Side-chain changes in a minibinder designed against adenylyl-sulfate kinase

The target is a bacterial adenylyl-sulfate kinase: MLIIFSGLPGSGKSTIAQALAKQLNALYLRIDTIEQAIRKADEDNREMGPAGYFVAYSLAKENLQLGATVVADSVNPLALTRDAYRAIALSTRTGFLEIEIICSDIIEHRKRVETRVSEVEGLTLPDWKRVTELDYEPWNREHLILDSYSLSRDECVSWIIDVLSQCPPLEKSLNGGS

The starting design is a helical minibinder of 64 residues: SSSELIKKVAEKIGKEKGVEIDEFYYALLANYIEYKFMESEVDVNDEESVEEALREFFKEYLGL

Predicted starting complex, target first:
């Protein structure tokens, strides 16, 4: 199962994604962590390019093929980036769930952006101006939307678990004869 | 939309360079553009800005 988180910086996305991954004992892939680790190792201070994504895609694909659950955590502001995660699940014949986390109250969202501290060592977080300038494309398909202003972290996690319990697994030959 | 603009420009460059871009490479291009946008190095609504960034990607990461 590939669980794909999307949402603006400061929406509470990573907090919910981490709590879900912990509860499911899932592999948690945060693009920011991967990119920052590569940046720290790059003695030439070269531009990041797509290296973080090559790592994330390779690890996600391999672990899905081994039957693991993977939680992918990225802003995903563009339809193309959302389609990319979906394509990984399809290529491995695994189920997926697309989740958008929002913060519906603009005052609270701004407060979160301005007061939060990165859990990723050395990562500079975007300020409120940067967040509001982000071109976040509207979704063009059905997906799960959860409001972190209206719902607690644990309520969001419980809701996602309930949705996952209703998703049929991809068919496996193991259960056909009983 | 920004995804449609990115796809349009990538197809133009791919045709020019004689390469077909599959869904996986569109994902890599999109992530590169997202990274550049978050660093304020691309305007995702400006075709010329997107084209410059994608030509850099093709040159640096695909050798084209």

The binder's second helix lies across a largely nonpolar target surface formed by Pro50, Tyr53, Phe54, Tyr57, Leu80 and Ala84. Its first helix begins beside the target's Asp135 and Glu137, and its third reaches Gly49 and Pro50. All structures and binding outcomes here come from computation, and none has been measured. Each round alters the running best, initially the starting design, and is compared with it.

The first round, A27L+Y32V+Y61K, ranks lower. In the starting design, the binder's Ala27 rests against the target's Tyr57 and Ala84, Tyr32 against Gly49, and Tyr61 against Gly49 and Pro50, with a hydrogen bond to the Gly49 backbone. The variant cannot be placed reliably, so its contacts are unknown. Crowding at position 27 and loss of the aromatic rings are both plausible causes.

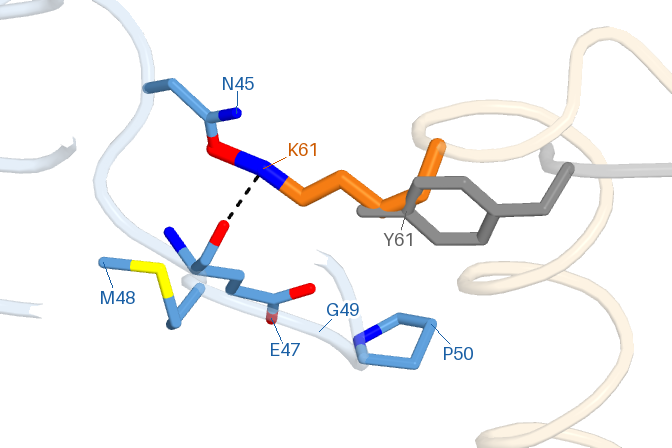
Y61K near the target's Gly49 and Pro50, with the old side chain gray, the new one orange and target residues blue. The close-ups each come from a single predicted structure, whose polar contacts are dashed; the description keeps to bonds found in a majority of the models.

A30V+Y32R+K36E is predicted to weaken binding. The binder's Ala30 sits against the target's Leu80, and Lys36 forms a salt bridge with its Glu47. Glutamate would turn that attraction into repulsion, although with no dependable model of the complex this remains an inference.

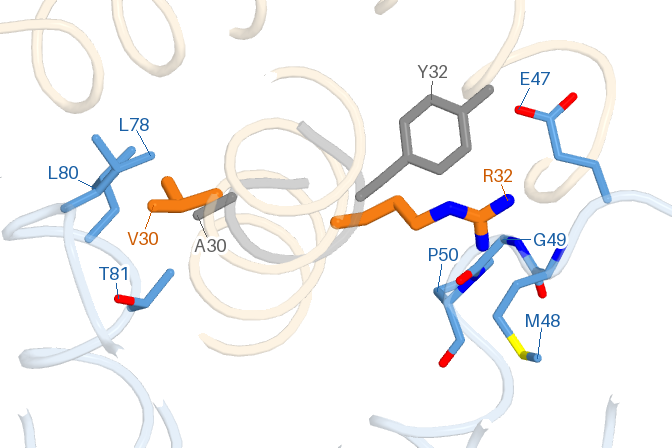
A30V and Y32R overlaid on the earlier pose, near the target's Gly49 and Leu80.

With F24Y+Y35L, the modelled interaction gets weaker. The binder's Phe24 lies against the target's Phe54 and Tyr57, while its Tyr35 only grazes Arg39, Glu47 and Met48. A hydroxyl at position 24 may be costly to bury, but the variant's position is too uncertain to tell.

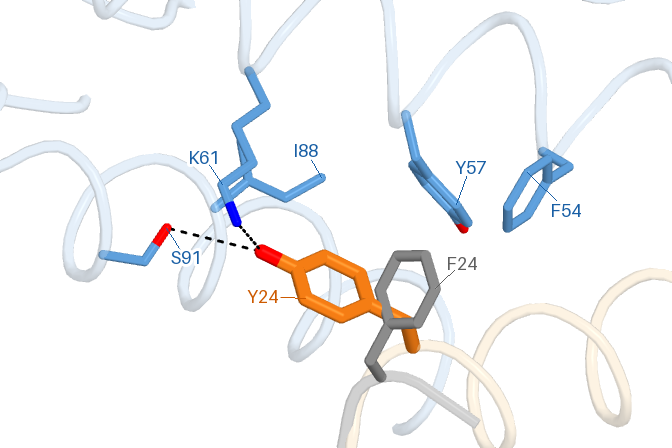
F24Y beside the target's Phe54, Tyr57 and Ile88.

S3D+A30D+Y35F is inferior by the score. The binder's Ser3 hydrogen-bonds to the target's Glu137 and to the backbone of Ala79 and Leu80. No trustworthy pose emerges, but the aspartates would bring negative charge next to Glu137 and against the nonpolar Leu80.

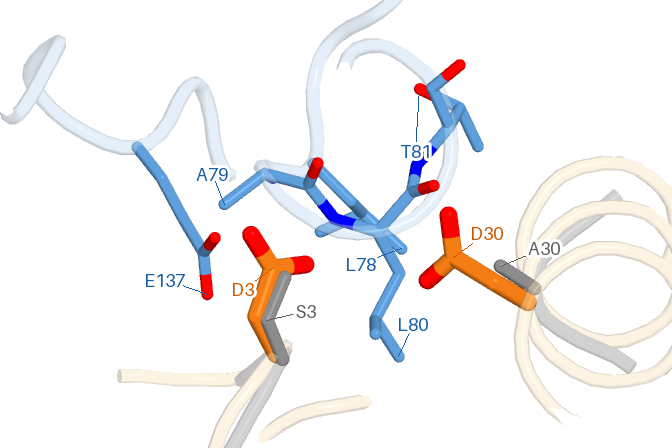
S3D and A30D overlaid on the earlier pose, near the target's Leu80 and Glu137.

S40W+V44N+Y61L also ranks worse. It replaces the binder's Ser40, which hydrogen-bonds to the target's Arg130, and Val44, which contacts Asp135, and it again removes the Tyr61 ring. The new arrangement is unresolved, and the starting design remains the running best.

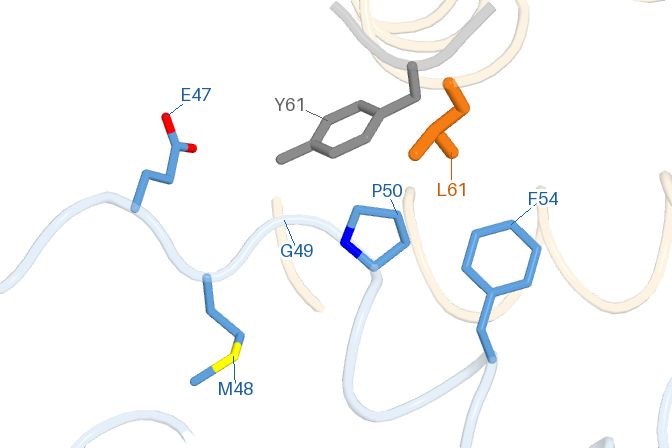
Y61L near the target's Gly49, Pro50 and Phe54.

E23V+F37H+M38W ranks far higher and becomes the running best. The binder's Glu23 scarcely reached the target's Asp83 and Ala87, whereas valine packs against both and removes a negative charge near the aspartate. His37 trades the phenylalanine's contact with the target's Glu133 and Leu134 for a hydrogen bond to the Glu133 backbone. Where Met38 only brushed the surface, Trp38 lies against the target's Pro126 and Arg130, with a backbone hydrogen bond to the latter. Proline and the long arginine side chain both offer good surfaces for a broad ring.

Other contacts shift too. The binder's Phe24 leaves Tyr57 for Ala87 and Ile88, and its Tyr26 meets Leu80, while Ala27 loses Ala84 and Ser40 loses its bond to Arg130. The gain belongs to the three changes together.

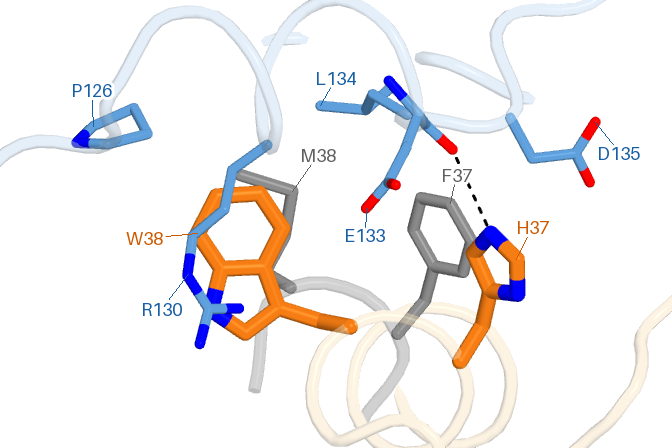
M38W and F37H beside the target's Pro126, Arg130, Glu133 and Leu134.

A27G+L28I is predicted to strengthen binding, and both changes are carried forward. The binder's Ala27 pressed on the target's Tyr57, which glycine barely reaches. Ile28 covers the same target residues as leucine did: Pro50, Tyr53, Phe54 and Tyr57. Losing a methyl group and moving a branch may let the helix settle more comfortably, but the contacts themselves do not explain the gain.

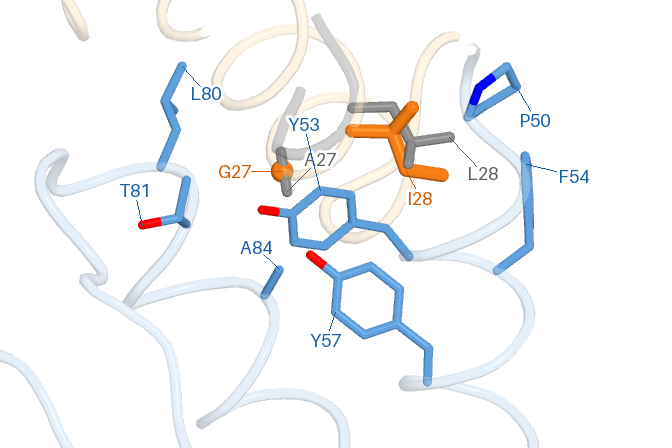
L28I and A27G facing the target's Pro50, Tyr53, Phe54 and Tyr57.

K7E+E34I ranks about the same and is not kept. The binder's residue 7 hardly touches the target's Leu80 with either charge. Ile34 preserves the glutamate's packing on the target's Pro77 and Leu78 and removes a like charge near Asp135, and the binder's Ser2 gains contact with Leu78. These apparent advantages bring no net benefit.

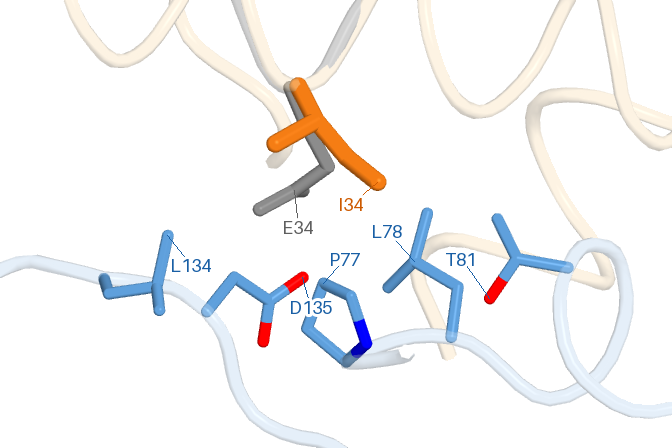
E34I beside the target's Pro77, Leu78 and Asp135.

Under V23E+A30G+H37E, the modelled interaction gets much weaker. The binder's Glu23 still meets the target's Ala87 but puts negative charge back beside Asp83. Gly30 gives up most of the contact with Leu80, and Glu37 loses the bond to the Glu133 backbone. The binder's Asn31 also loses its hydrogen bond to Tyr53. Repulsion and lost contacts probably both contribute, and a new contact between the binder's Tyr35 and the target's Met48 does not compensate.

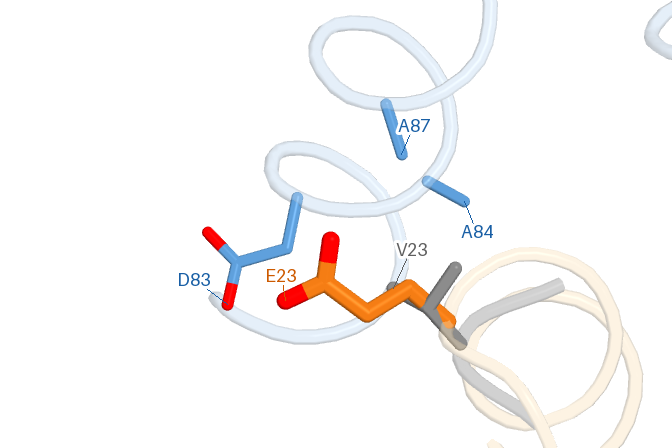
V23E near the target's Asp83, Ala84 and Ala87.

Y26L+E34I+N45F leaves predicted binding essentially unchanged and is set aside. The binder's Leu26 and Ile34 maintain the packing on the target's Leu80, Pro77 and Leu78, and Phe45 reaches Asp135, where asparagine had no steady partner. Meanwhile, the binder's Tyr35 loses contact with Glu47 and His37 loses its bond to Glu133, so gains and losses may cancel.

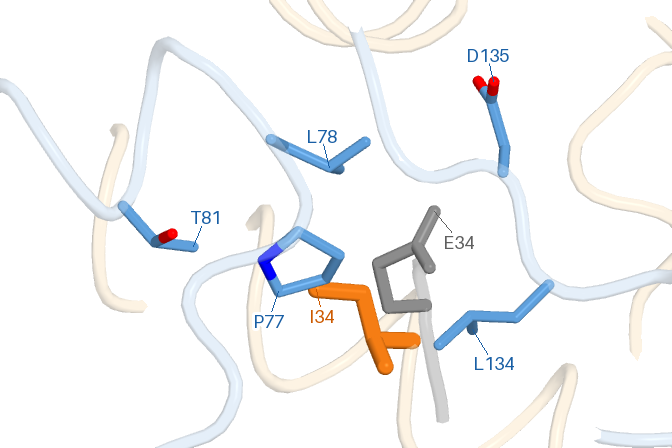
E34I with the target's Pro77, Leu78, Leu134 and Asp135.

S3D+G27A+I28F ranks far worse. It replaces the binder's hydrogen-bonding Ser3 and adds bulk at two neighbouring positions facing the target's Tyr57. The variant has no reliable placement, so charge near Glu137 cannot be separated from crowding along the helix.

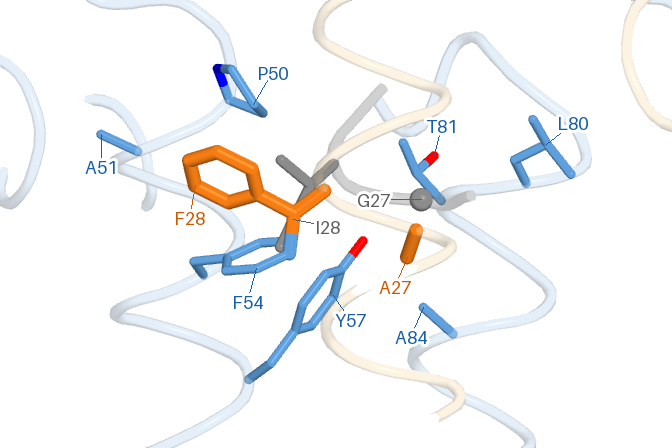
I28F and G27A near the target's Pro50, Phe54 and Tyr57.

V23T+V44L+F57R is far inferior by the score. Each new binder residue keeps its predecessor's partners: Thr23 meets Asp83 and Ala87, Leu44 meets Asp135, and Arg57 meets Pro50. Elsewhere, the binder's Lys7 gains Leu80, but Tyr25 loses Phe54, and the hydrogen bonds from Asn31 to Tyr53 and from His37 to Glu133 disappear. More polar side chains at positions 23 and 57 may unsettle the wider interface even while staying in contact.

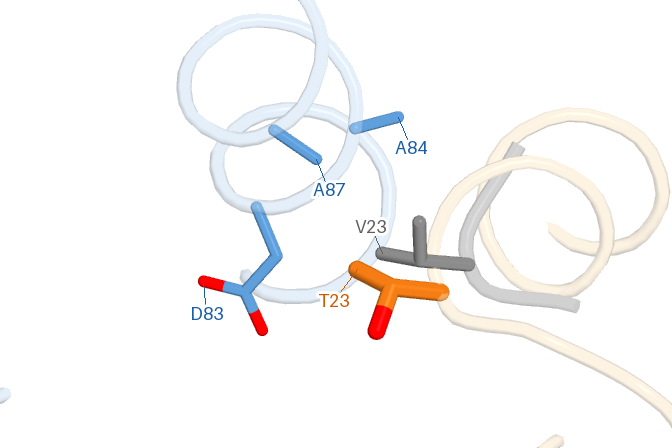
V23T beside the target's Asp83, Ala84 and Ala87.

Y26L+E34I ranks level with the running best, which stays in place. The binder's residue 26 still packs on the target's Leu80, and residue 34 on Pro77 and Leu78. Both positions seem tolerant, and relieving the like charge near Asp135 again yields no evident gain.

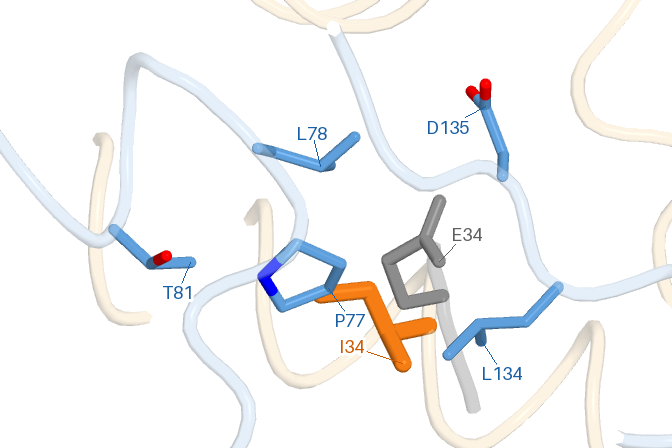
E34I next to the target's Pro77, Leu78 and Thr81.

I28F+Y61N is predicted to weaken binding. Although larger than isoleucine, the binder's Phe28 keeps only the target's Pro50 and Phe54, losing Tyr53 and Tyr57. Asn61 makes no lasting contact where tyrosine covered Gly49 and Pro50. The binder's Tyr35 picks up packing and a backbone hydrogen bond at Met48, while its Glu34 loses Pro77. Poorer coverage of the nonpolar surface is a likely explanation.

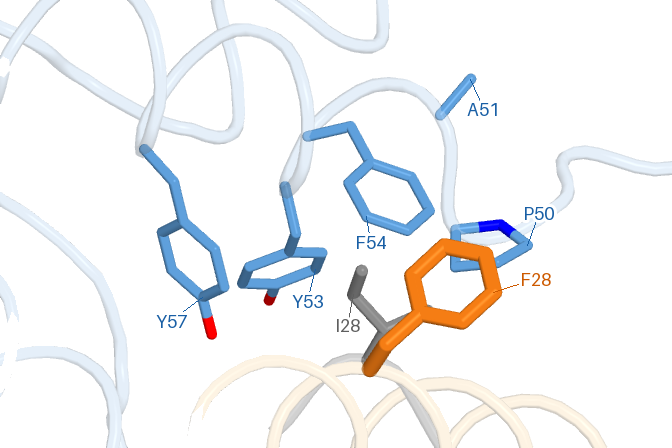
I28F among the target's Pro50, Tyr53, Phe54 and Tyr57.

F24Y+N45F ranks lower. The binder's Phe24 packed against the target's Ala87 and Ile88, but tyrosine only skims Tyr57 and Ala84. Phe45 again reaches Asp135. Because N45F made little difference on top of Y26L+E34I, the hydroxyl at position 24 is the likelier cause, perhaps fitting poorly among nonpolar neighbours.

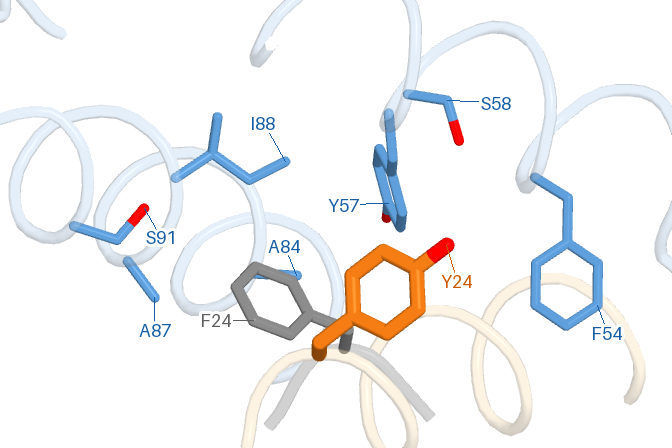
F24Y near the target's Tyr57, Ala84, Ala87 and Ile88.

With N31H+Y35Q, the modelled interaction holds about steady, and the pair is not adopted. The binder's His31 keeps the asparagine's packing and hydrogen bond with the target's Tyr53 and adds a bond to the target's Glu35. The binder's Gln35 gives up the tyrosine's contact with Glu47, possibly offsetting that addition.

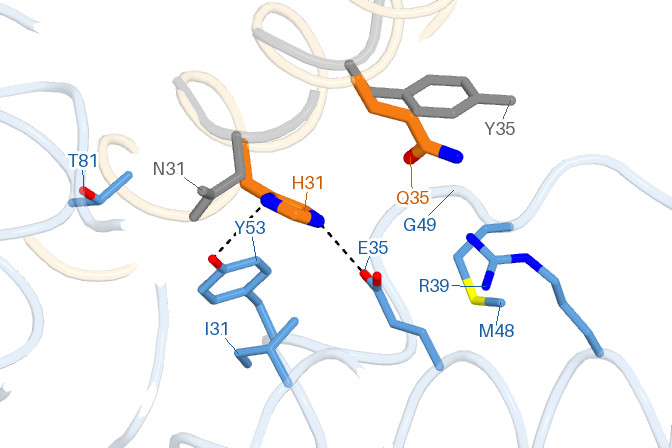
N31H and Y35Q near the target's Glu35, Met48 and Tyr53.

S3Q+F24Y+Y61H ranks far lower. It disturbs the binder's Ser3 at the target's Glu137, Phe24 at Ala87 and Ile88, and Tyr61 at Gly49 and Pro50. The resulting complex is too uncertain to interpret, though every variant altering any of these positions has fared worse.

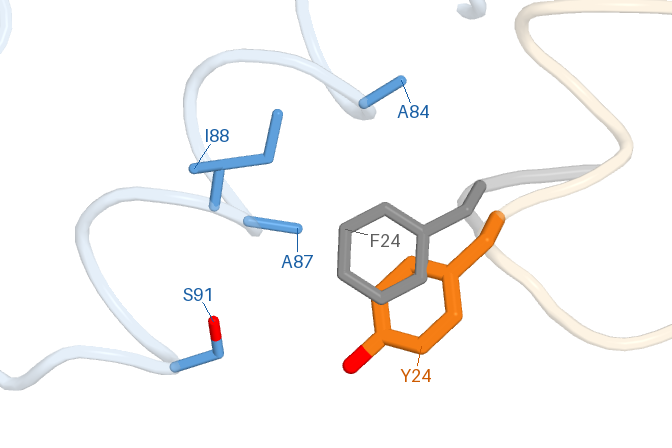
F24Y overlaid on the earlier pose, near the target's Ala87 and Ile88.

The best design overall carries E23V+A27G+L28I+F37H+M38W, ranks far above the start and has a confidently predicted interface. Its sequence is: SSSELIKKVAEKIGKEKGVEIDVFYYGILANYIEYKHWESEVDVNDEESVEEALREFFKEYLGL

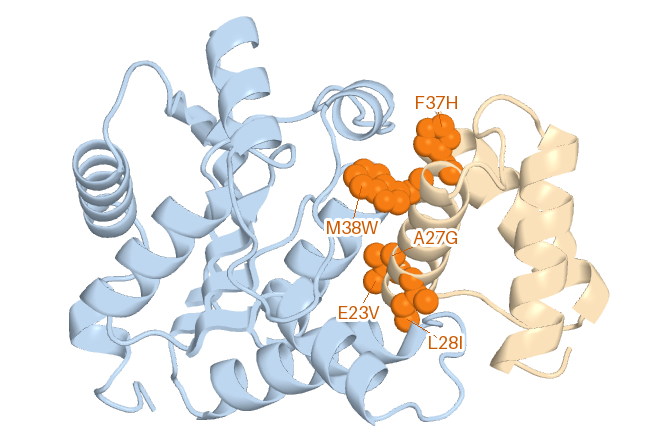
The final complex, with the target pale blue, the binder pale orange and side chains that differ from the start as orange spheres.

The predictions favor a binder whose second helix fits closely against this target's nonpolar surface. They favor valine at binder position 23 against Asp83 and Ala87, phenylalanine at 24 against Ala87 and Ile88, and glycine at 27 paired with isoleucine at 28, which spans Pro50, Tyr53, Phe54 and Tyr57. Alanine at 30 suits Leu80, and asparagine or histidine at 31 can hydrogen-bond to Tyr53. Further along, histidine at 37 bonds to the Glu133 backbone, and tryptophan at 38 covers Pro126, Arg130 and Leu134. Around this helix, the predictions favor keeping Ser3 by Glu137, Lys36 opposite Glu47, and the rings of Phe57 and Tyr61 on Pro50, while positions 26 and 34 accept aliphatic replacements.

They disfavor new acidic side chains facing the target's Glu47, Asp83 or Glu137, polar replacements at binder positions 23 and 24, and extra bulk at 27 and 28. Since every change was tried in combination, these preferences are inferences from groups of changes, firmest where the same pattern recurs.